Researcher: An exposed tryptophan juts from this site on a DUF1033 family protein from Jeotgalibacillus. The target sequence is: MWRIVQLKSDAEPWWFLDGWESDIVKEWTFETKKDSFTFYKELMEEQLLKYEKVRVKRGTQSAFWNADEFFFCDDCDEDLQVYHGFILFQQQMPFTKNHMTDDEKRFFDSIFTQQKEA

The starting nanobody is: QVQLQESGGGLVQAGGSLRLSCAASGFTIRSYMMGWYRQAPGKEREFVAAISIGGRTNYADSVKGRFTISRDNAKNTVYLQMNSLKPEDTAVYYCAAIGPVGAPDFYYWGQGTQVTVSS

In silico complex, binder last:
Amino acid sequence: MWRIVQLKSDAEPWWFLDGWESDIVKEWTFETKKDSFTFYKELMEEQLLKYEKVRVKRGTQSAFWNADEFFFCDDCDEDLQVYHGFILFQQQMPFTKNHMTDDEKRFFDSIFTQQKEA
Amino acid sequence: QVQLQESGGGLVQAGGSLRLSCAASGFTIRSYMMGWYRQAPGKEREFVAAISIGGRTNYADSVKGRFTISRDNAKNTVYLQMNSLKPEDTAVYYCAAIGPVGAPDFYYWGQGTQVTVSS
Repeated sequence: MWRIVQLKSDAEPWWFLDGWESDIVKEWTFETKKDSFTFYKELMEEQLLKYEKVRVKRGTQSAFWNADEFFFCDDCDEDLQVYHGFILFQQQMPFTKNHMTDDEKRFFDSIFTQQKEA
Repeated sequence: QVQLQESGGGLVQAGGSLRLSCAASGFTIRSYMMGWYRQAPGKEREFVAAISIGGRTNYADSVKGRFTISRDNAKNTVYLQMNSLKPEDTAVYYCAAIGPVGAPDFYYWGQGTQVTVSS
């Protein structure tokens, strides 16, 4: 089983801070790797149109944000950057570059390359 | 001048405790996620612990339950309490600050402090 989660959080998804699961706002499940990869690509392309900034770690852990979108944190007396994060799972484990073939690495890397040059 | 300066390292017997401090100058840590990393001789630098601006934490599996990261924004300082130390915790420990709001690519690194755990 393959799963994509979307988070809305005060941290990028790759930190896996305590309680991060409560930040999940949406998820999608897929029976096949191929369907999950296709959907992930389309989902990322949609986010690249909505958000001015993006960062990706380990090939598949992405964070999108606009600099003017904040949470206010009463306890820390700070505005916290809102991140829209995405994680791709195989079973219970994040699927990352360590688990990819060379073709798969090229597939995921290509999703973001055009946007950095623009 | 932006600086992170670690202190509190040293030699300790296995089973002992140390508290590392990381004092920041030239910027306020209030707007940064803070972390601790370590590097043993001949190995790559590895993640130890992180604490968000909002106070949420994560730890490497090898240190969970033994190490505690904390921050004191008023003192502009981050801490690593290390309990039940093992010889394999021997490393140079580095403090790190990760980008302010709108600039998450920024990293500041400290100079490191040596921790040596004897058997």

How should I read its mutants?

Modeller: All structures and binding outcomes are computational estimates, and none has been measured. That tryptophan is target Trp15. Numbering runs sequentially along each chain, without an antibody scheme. Each mutant is compared with the parent sequence, the best design so far.

Researcher: Is N58W with P104V an improvement or a regression?

Modeller: A large predicted regression. In the parent, CDR2's Asn58 hydrogen-bonds to the target's Trp15 backbone, while CDR3's Pro104 meets target Arg55 and Trp65. The mutant cannot be placed reliably, so crowding by the new tryptophan is only a guess.

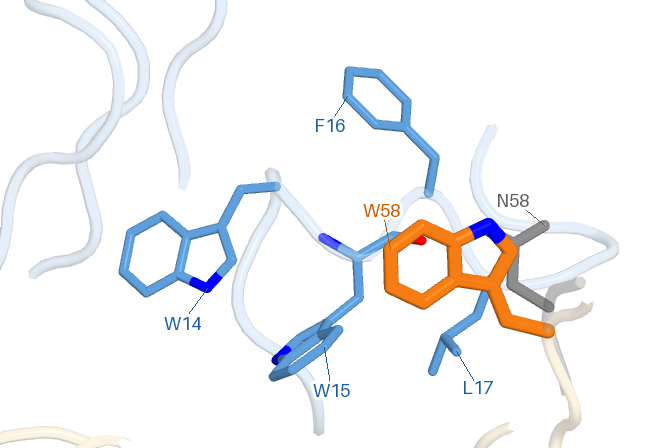
N58W beside target Trp15, Phe16 and Leu17, with the old side chain gray, the new one orange and target residues blue. Dashes in these pictures mark polar contacts in a single prediction; the text goes by what most predictions agree on, which may be fewer bonds.

Researcher: Would you expect A50F with G102N to destabilise the complex?

Modeller: Yes, it is likely destabilised. CDR2's Ala50 rests against target Trp15, and CDR3's Gly102 grazes the target. Both may lack room for larger side chains, but no dependable pose confirms that.

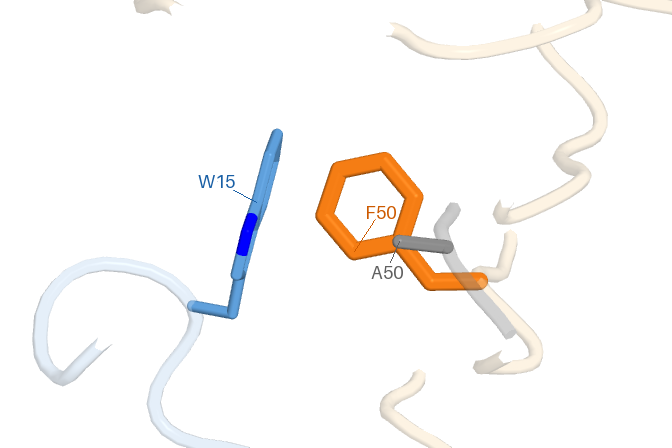
A50F beside target Trp15.

Researcher: Is G54S with V101Y harmful or helpful?

Modeller: Helpful, by prediction, so this becomes the parent sequence. Ser54 in CDR2 adds a hydrogen bond to target Asp10, and Tyr101 in CDR3 lies against target Phe70 and Gln81, which valine only brushed. Either could help. Elsewhere, binder Arg30 and Arg56 gain polar contacts, while Ala50 and Pro104 lose packing.

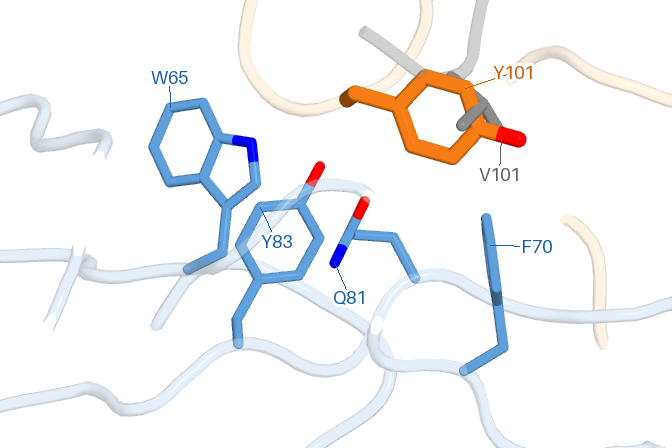
V101Y near target Phe70 and Gln81, with the old binder laid onto the new pose.

Researcher: Does S52Y with S54L improve on that parent or fall behind?

Modeller: It is predicted to fall far behind, with no trustworthy pose. Leucine cannot keep Ser54's hydrogen bond to target Asp10, and tyrosine may not fit where CDR2's Ser52 skims target Leu17.

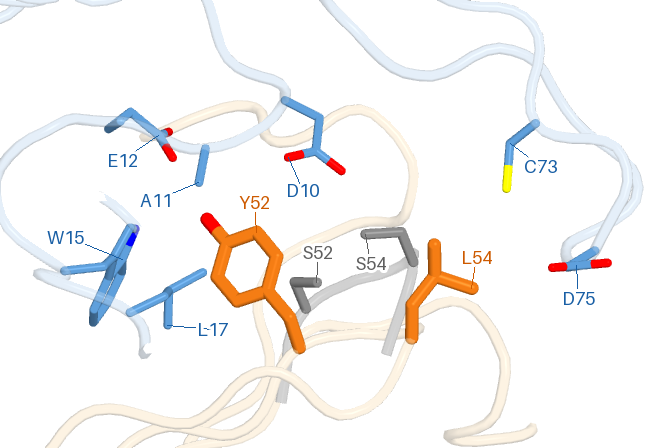
S52Y and S54L near target Asp10, Trp15 and Leu17.

Researcher: Would S31N with Y101G destabilise the complex?

Modeller: No, it is likely stabilised, and both mutations carry forward. CDR1's position 31 only brushes target Glu78 before and after. Gly101 gives up the tyrosine's packing and lies near target Glu12, Trp65 and Tyr83, while binder Ala50 regains target Trp15. A more flexible loop may let the nanobody settle better.

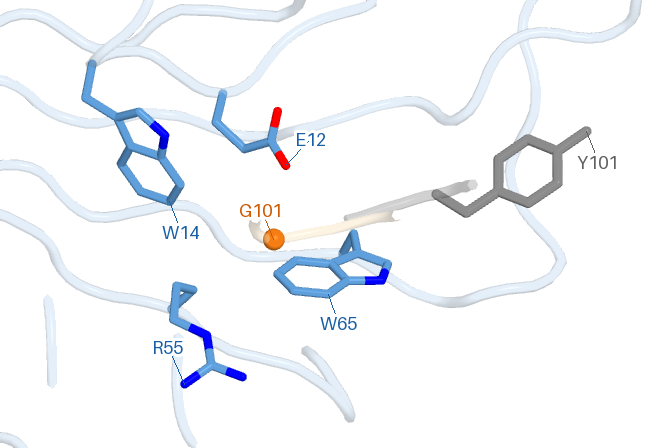
Y101G near target Glu12, Arg55 and Trp65, with the old binder laid onto the new pose.

Researcher: Does R30S with P100L help or harm?

Modeller: It harms predicted binding. CDR1's Arg30 forms a salt bridge with target Glu78, whereas serine offers a neutral hydrogen bond. Losing the charge may matter, though CDR3 also loses a rigid proline. Position 100 stays in faint contact with target Tyr83.

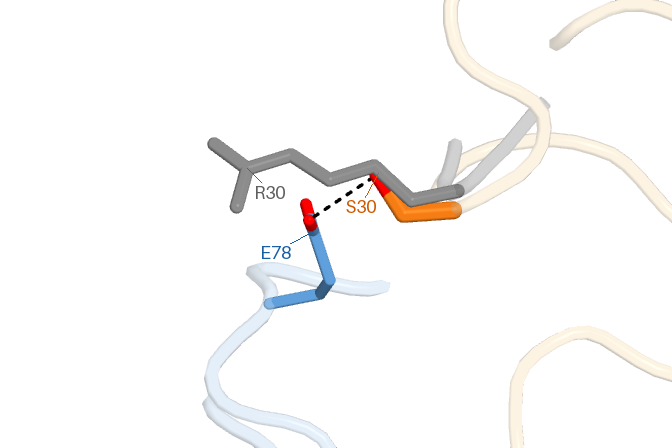
R30S beside target Glu78.

Researcher: Is N58G with A103D an improvement or a regression?

Modeller: A predicted improvement, and the new parent sequence. Gly58 surrenders asparagine's hydrogen bond and packing, and CDR3's Asp103 merely grazes target Arg55, as alanine did. Binder Met33 gains contact with target Leu17, but the contacts don't really explain the result.

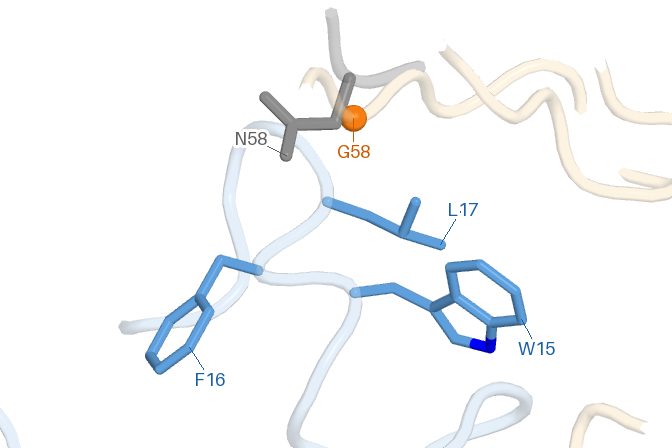
N58G beside target Trp15, Phe16 and Leu17.

Researcher: Would you expect M33L with I98M to destabilise the complex?

Modeller: Yes, that is the prediction. CDR1's Met33 spans target Trp15 and Leu17, while the shorter, branched leucine reaches only Trp15. CDR3's position 98 touches that tryptophan either way. Reduced hydrophobic coverage may be the cost, although binder Arg56 also loses a hydrogen bond to target Asp18.

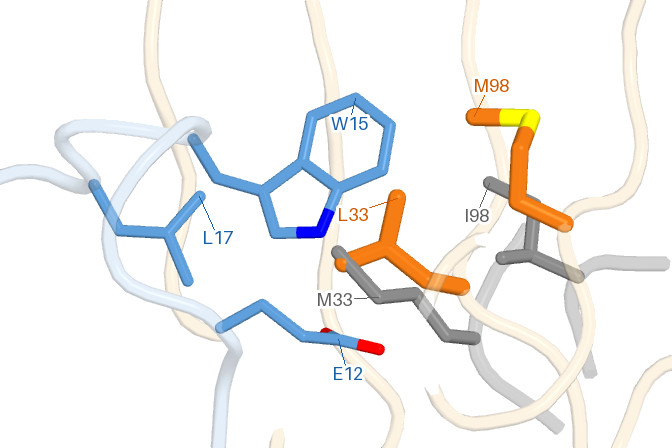
M33L and I98M near target Trp15 and Leu17.

Researcher: Is Y32F with T57A harmful or helpful?

Modeller: Neither, by prediction, so the parent stays. CDR1's position 32 has no lasting target contact in either form. In CDR2, Ala57 loses a hydrogen bond to target Asp18 but keeps the backbone-to-backbone one, which needs no particular side chain.

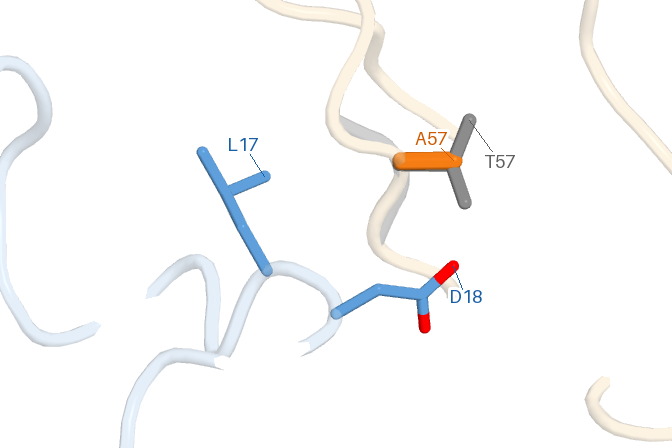
T57A beside target Leu17 and Asp18.

Researcher: Is G102T with P104D a step forward or back?

Modeller: A step back in modelled binding. The binder backbone at 102 switches its hydrogen bond from target Glu12 to Arg55, perhaps because threonine cannot adopt glycine's shape. Asp104 only skims that arginine, replacing a proline that by now has no steady contact. Binder Arg56 again loses its bond to target Asp18.

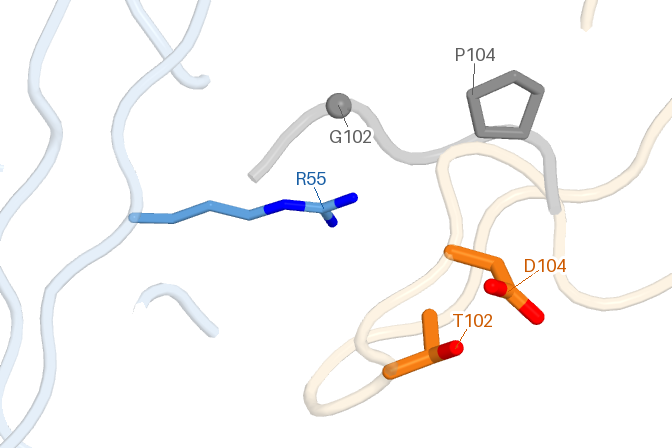
G102T and P104D near target Arg55, with the old binder laid onto the new pose.

Researcher: Would pairing M33L with G102T destabilise the complex?

Modeller: Yes, the expected loss is large. Leu33 lets go of target Leu17, and Thr102 again trades target Glu12 for Arg55. The costs may add up, though neither mutation appears alone.

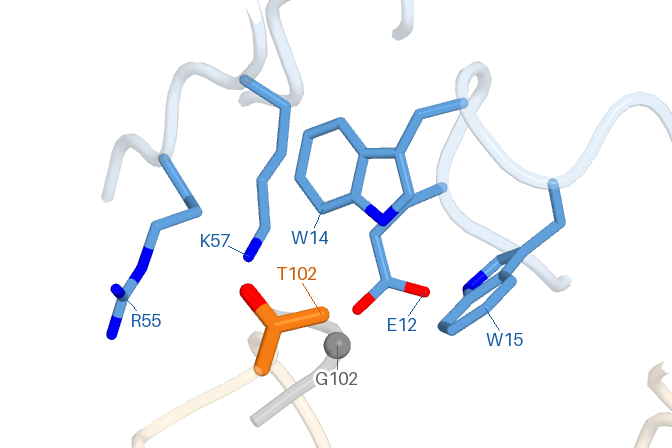
G102T near target Glu12, Trp15 and Arg55.

Researcher: Is R30K with N31G harmful or helpful?

Modeller: Helpful, the predictions say, and both join the parent sequence. Lys30 keeps the salt bridge to target Glu78, lies along that residue, and hydrogen-bonds to the backbone of target Cys76 and Asp77. Its compact charged tip may suit those carbonyls. Gly31, like asparagine, hardly meets the target.

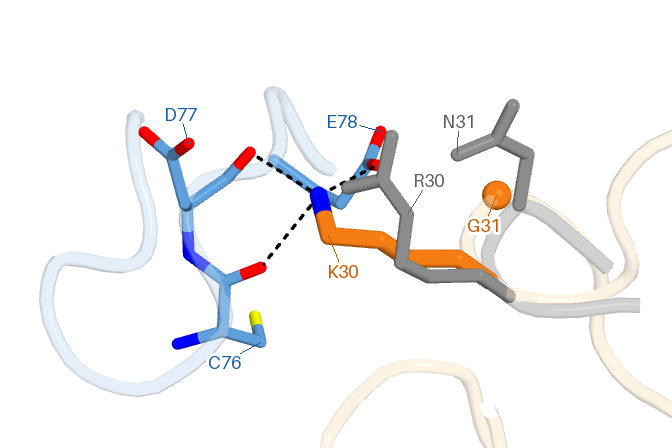
R30K and N31G beside target Cys76, Asp77 and Glu78.

Researcher: Is R56H with T57F an improvement or a regression?

Modeller: Neither; it is predicted to perform on par, and the parent stays. CDR2's Arg56 forms salt bridges with target Asp10 and Asp23. Histidine loses them but still touches target Leu17 and hydrogen-bonds to Asp18, against which Phe57 now rests too. The new contacts may offset the lost ones.

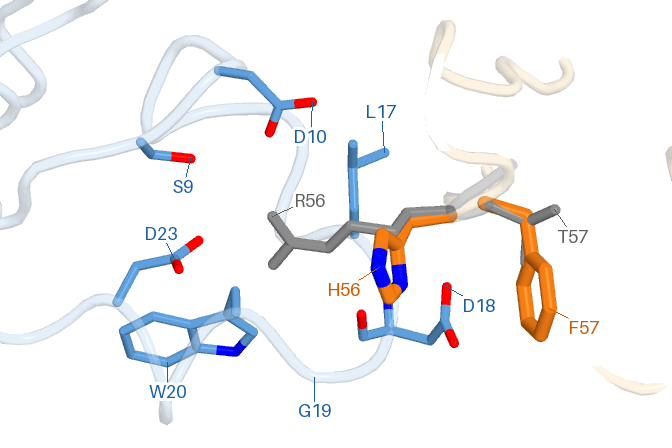
R56H and T57F near target Asp10, Leu17, Asp18 and Asp23.

Researcher: Would you expect S54M with R56M to destabilise the complex?

Modeller: Yes, it is likely much less stable. Met54 leans on target Cys73 and Leu80, and Met56 on target Leu17 and Asp18, but the old hydrogen bonds and salt bridges vanish. Binder Lys30 and Gly101 lose hydrogen bonds too. Greasy contact seems a poor substitute on this acidic patch.

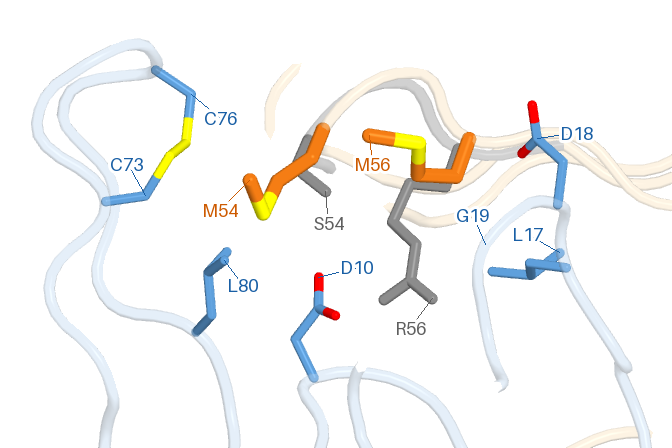
R56M and S54M near target Asp10, Leu17, Asp18, Cys73 and Leu80.

Researcher: Does G58S with G102L help or harm?

Modeller: It harms computed binding. Ser58 restores a hydrogen bond to the target's Trp15 backbone, and binder Asp105 gains a salt bridge with target Arg55. But binder positions 101 and 102 lose their backbone bonds to target Glu12, and Lys30 releases the target backbone. Those losses seem to outweigh the gains.

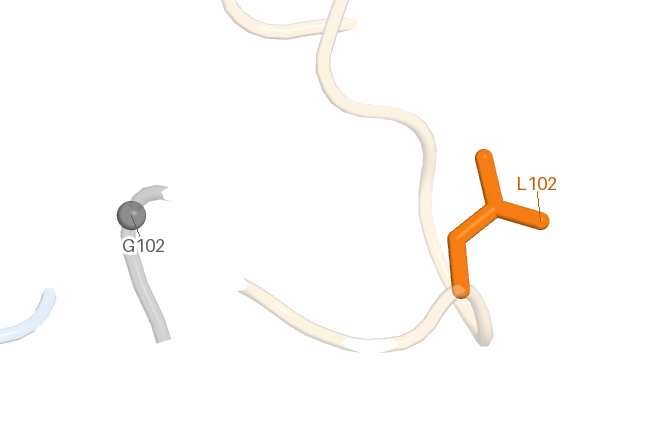
G102L, with the old binder laid onto the new pose and no target residue close enough to draw.

Researcher: Is S54H with G102R an improvement or a regression?

Modeller: A large predicted regression. His54 touches target Leu80 instead of bonding to Asp10. Arg102 loses the backbone bond to target Glu12 and sits near target Arg55, where like charges may repel. Binder Lys30 also loses its salt bridge and hydrogen bonds.

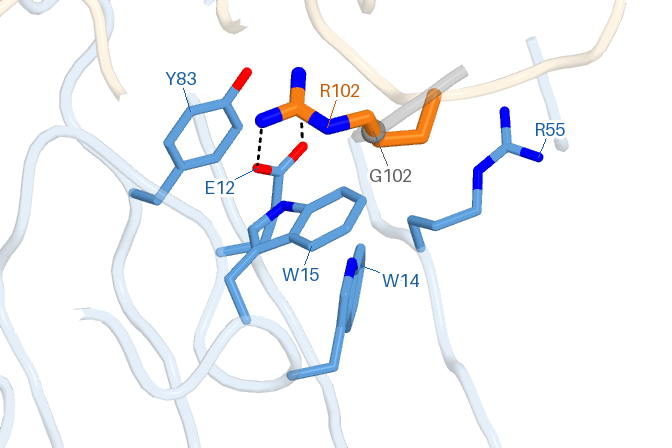
G102R near target Glu12, Arg55 and Tyr83.

Researcher: Which design is best overall?

Modeller: The one carrying R30K, S31G, G54S, N58G, V101G and A103D, predicted to bind far better than the start. Its sequence is: QVQLQESGGGLVQAGGSLRLSCAASGFTIKGYMMGWYRQAPGKEREFVAAISISGRTGYADSVKGRFTISRDNAKNTVYLQMNSLKPEDTAVYYCAAIGPGGDPDFYYWGQGTQVTVSS

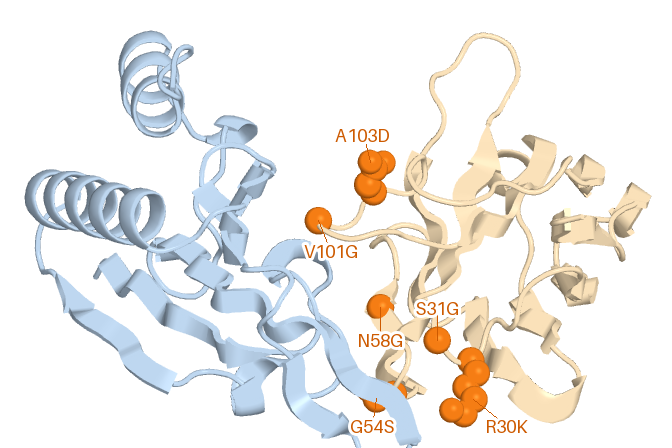
The final complex, with the target pale blue, the binder pale orange and side chains that differ from the start as orange spheres.

Researcher: So what does this target want from a binder?

Modeller: The predictions favor a hydrophobic centre with polar edges. Binder Met33, Phe47, Ala50 and Ile98 surround target Trp15, with the methionine also reaching Leu17. For the acidic edges, they favor lysine at 30 facing target Glu78, a small hydrogen-bond donor at 54 facing target Asp10, and a polar residue at 56, either arginine or histidine accompanied by Phe57. Backbone carries the interface too: position 57 pairs with target Asp18, and glycines at 101 and 102 bond to target Glu12.

They disfavor bulk at 54, replacing Gly102, leucine at 33, and losing the charge at 30. Because the mutations come in pairs, each single-position preference remains an inference.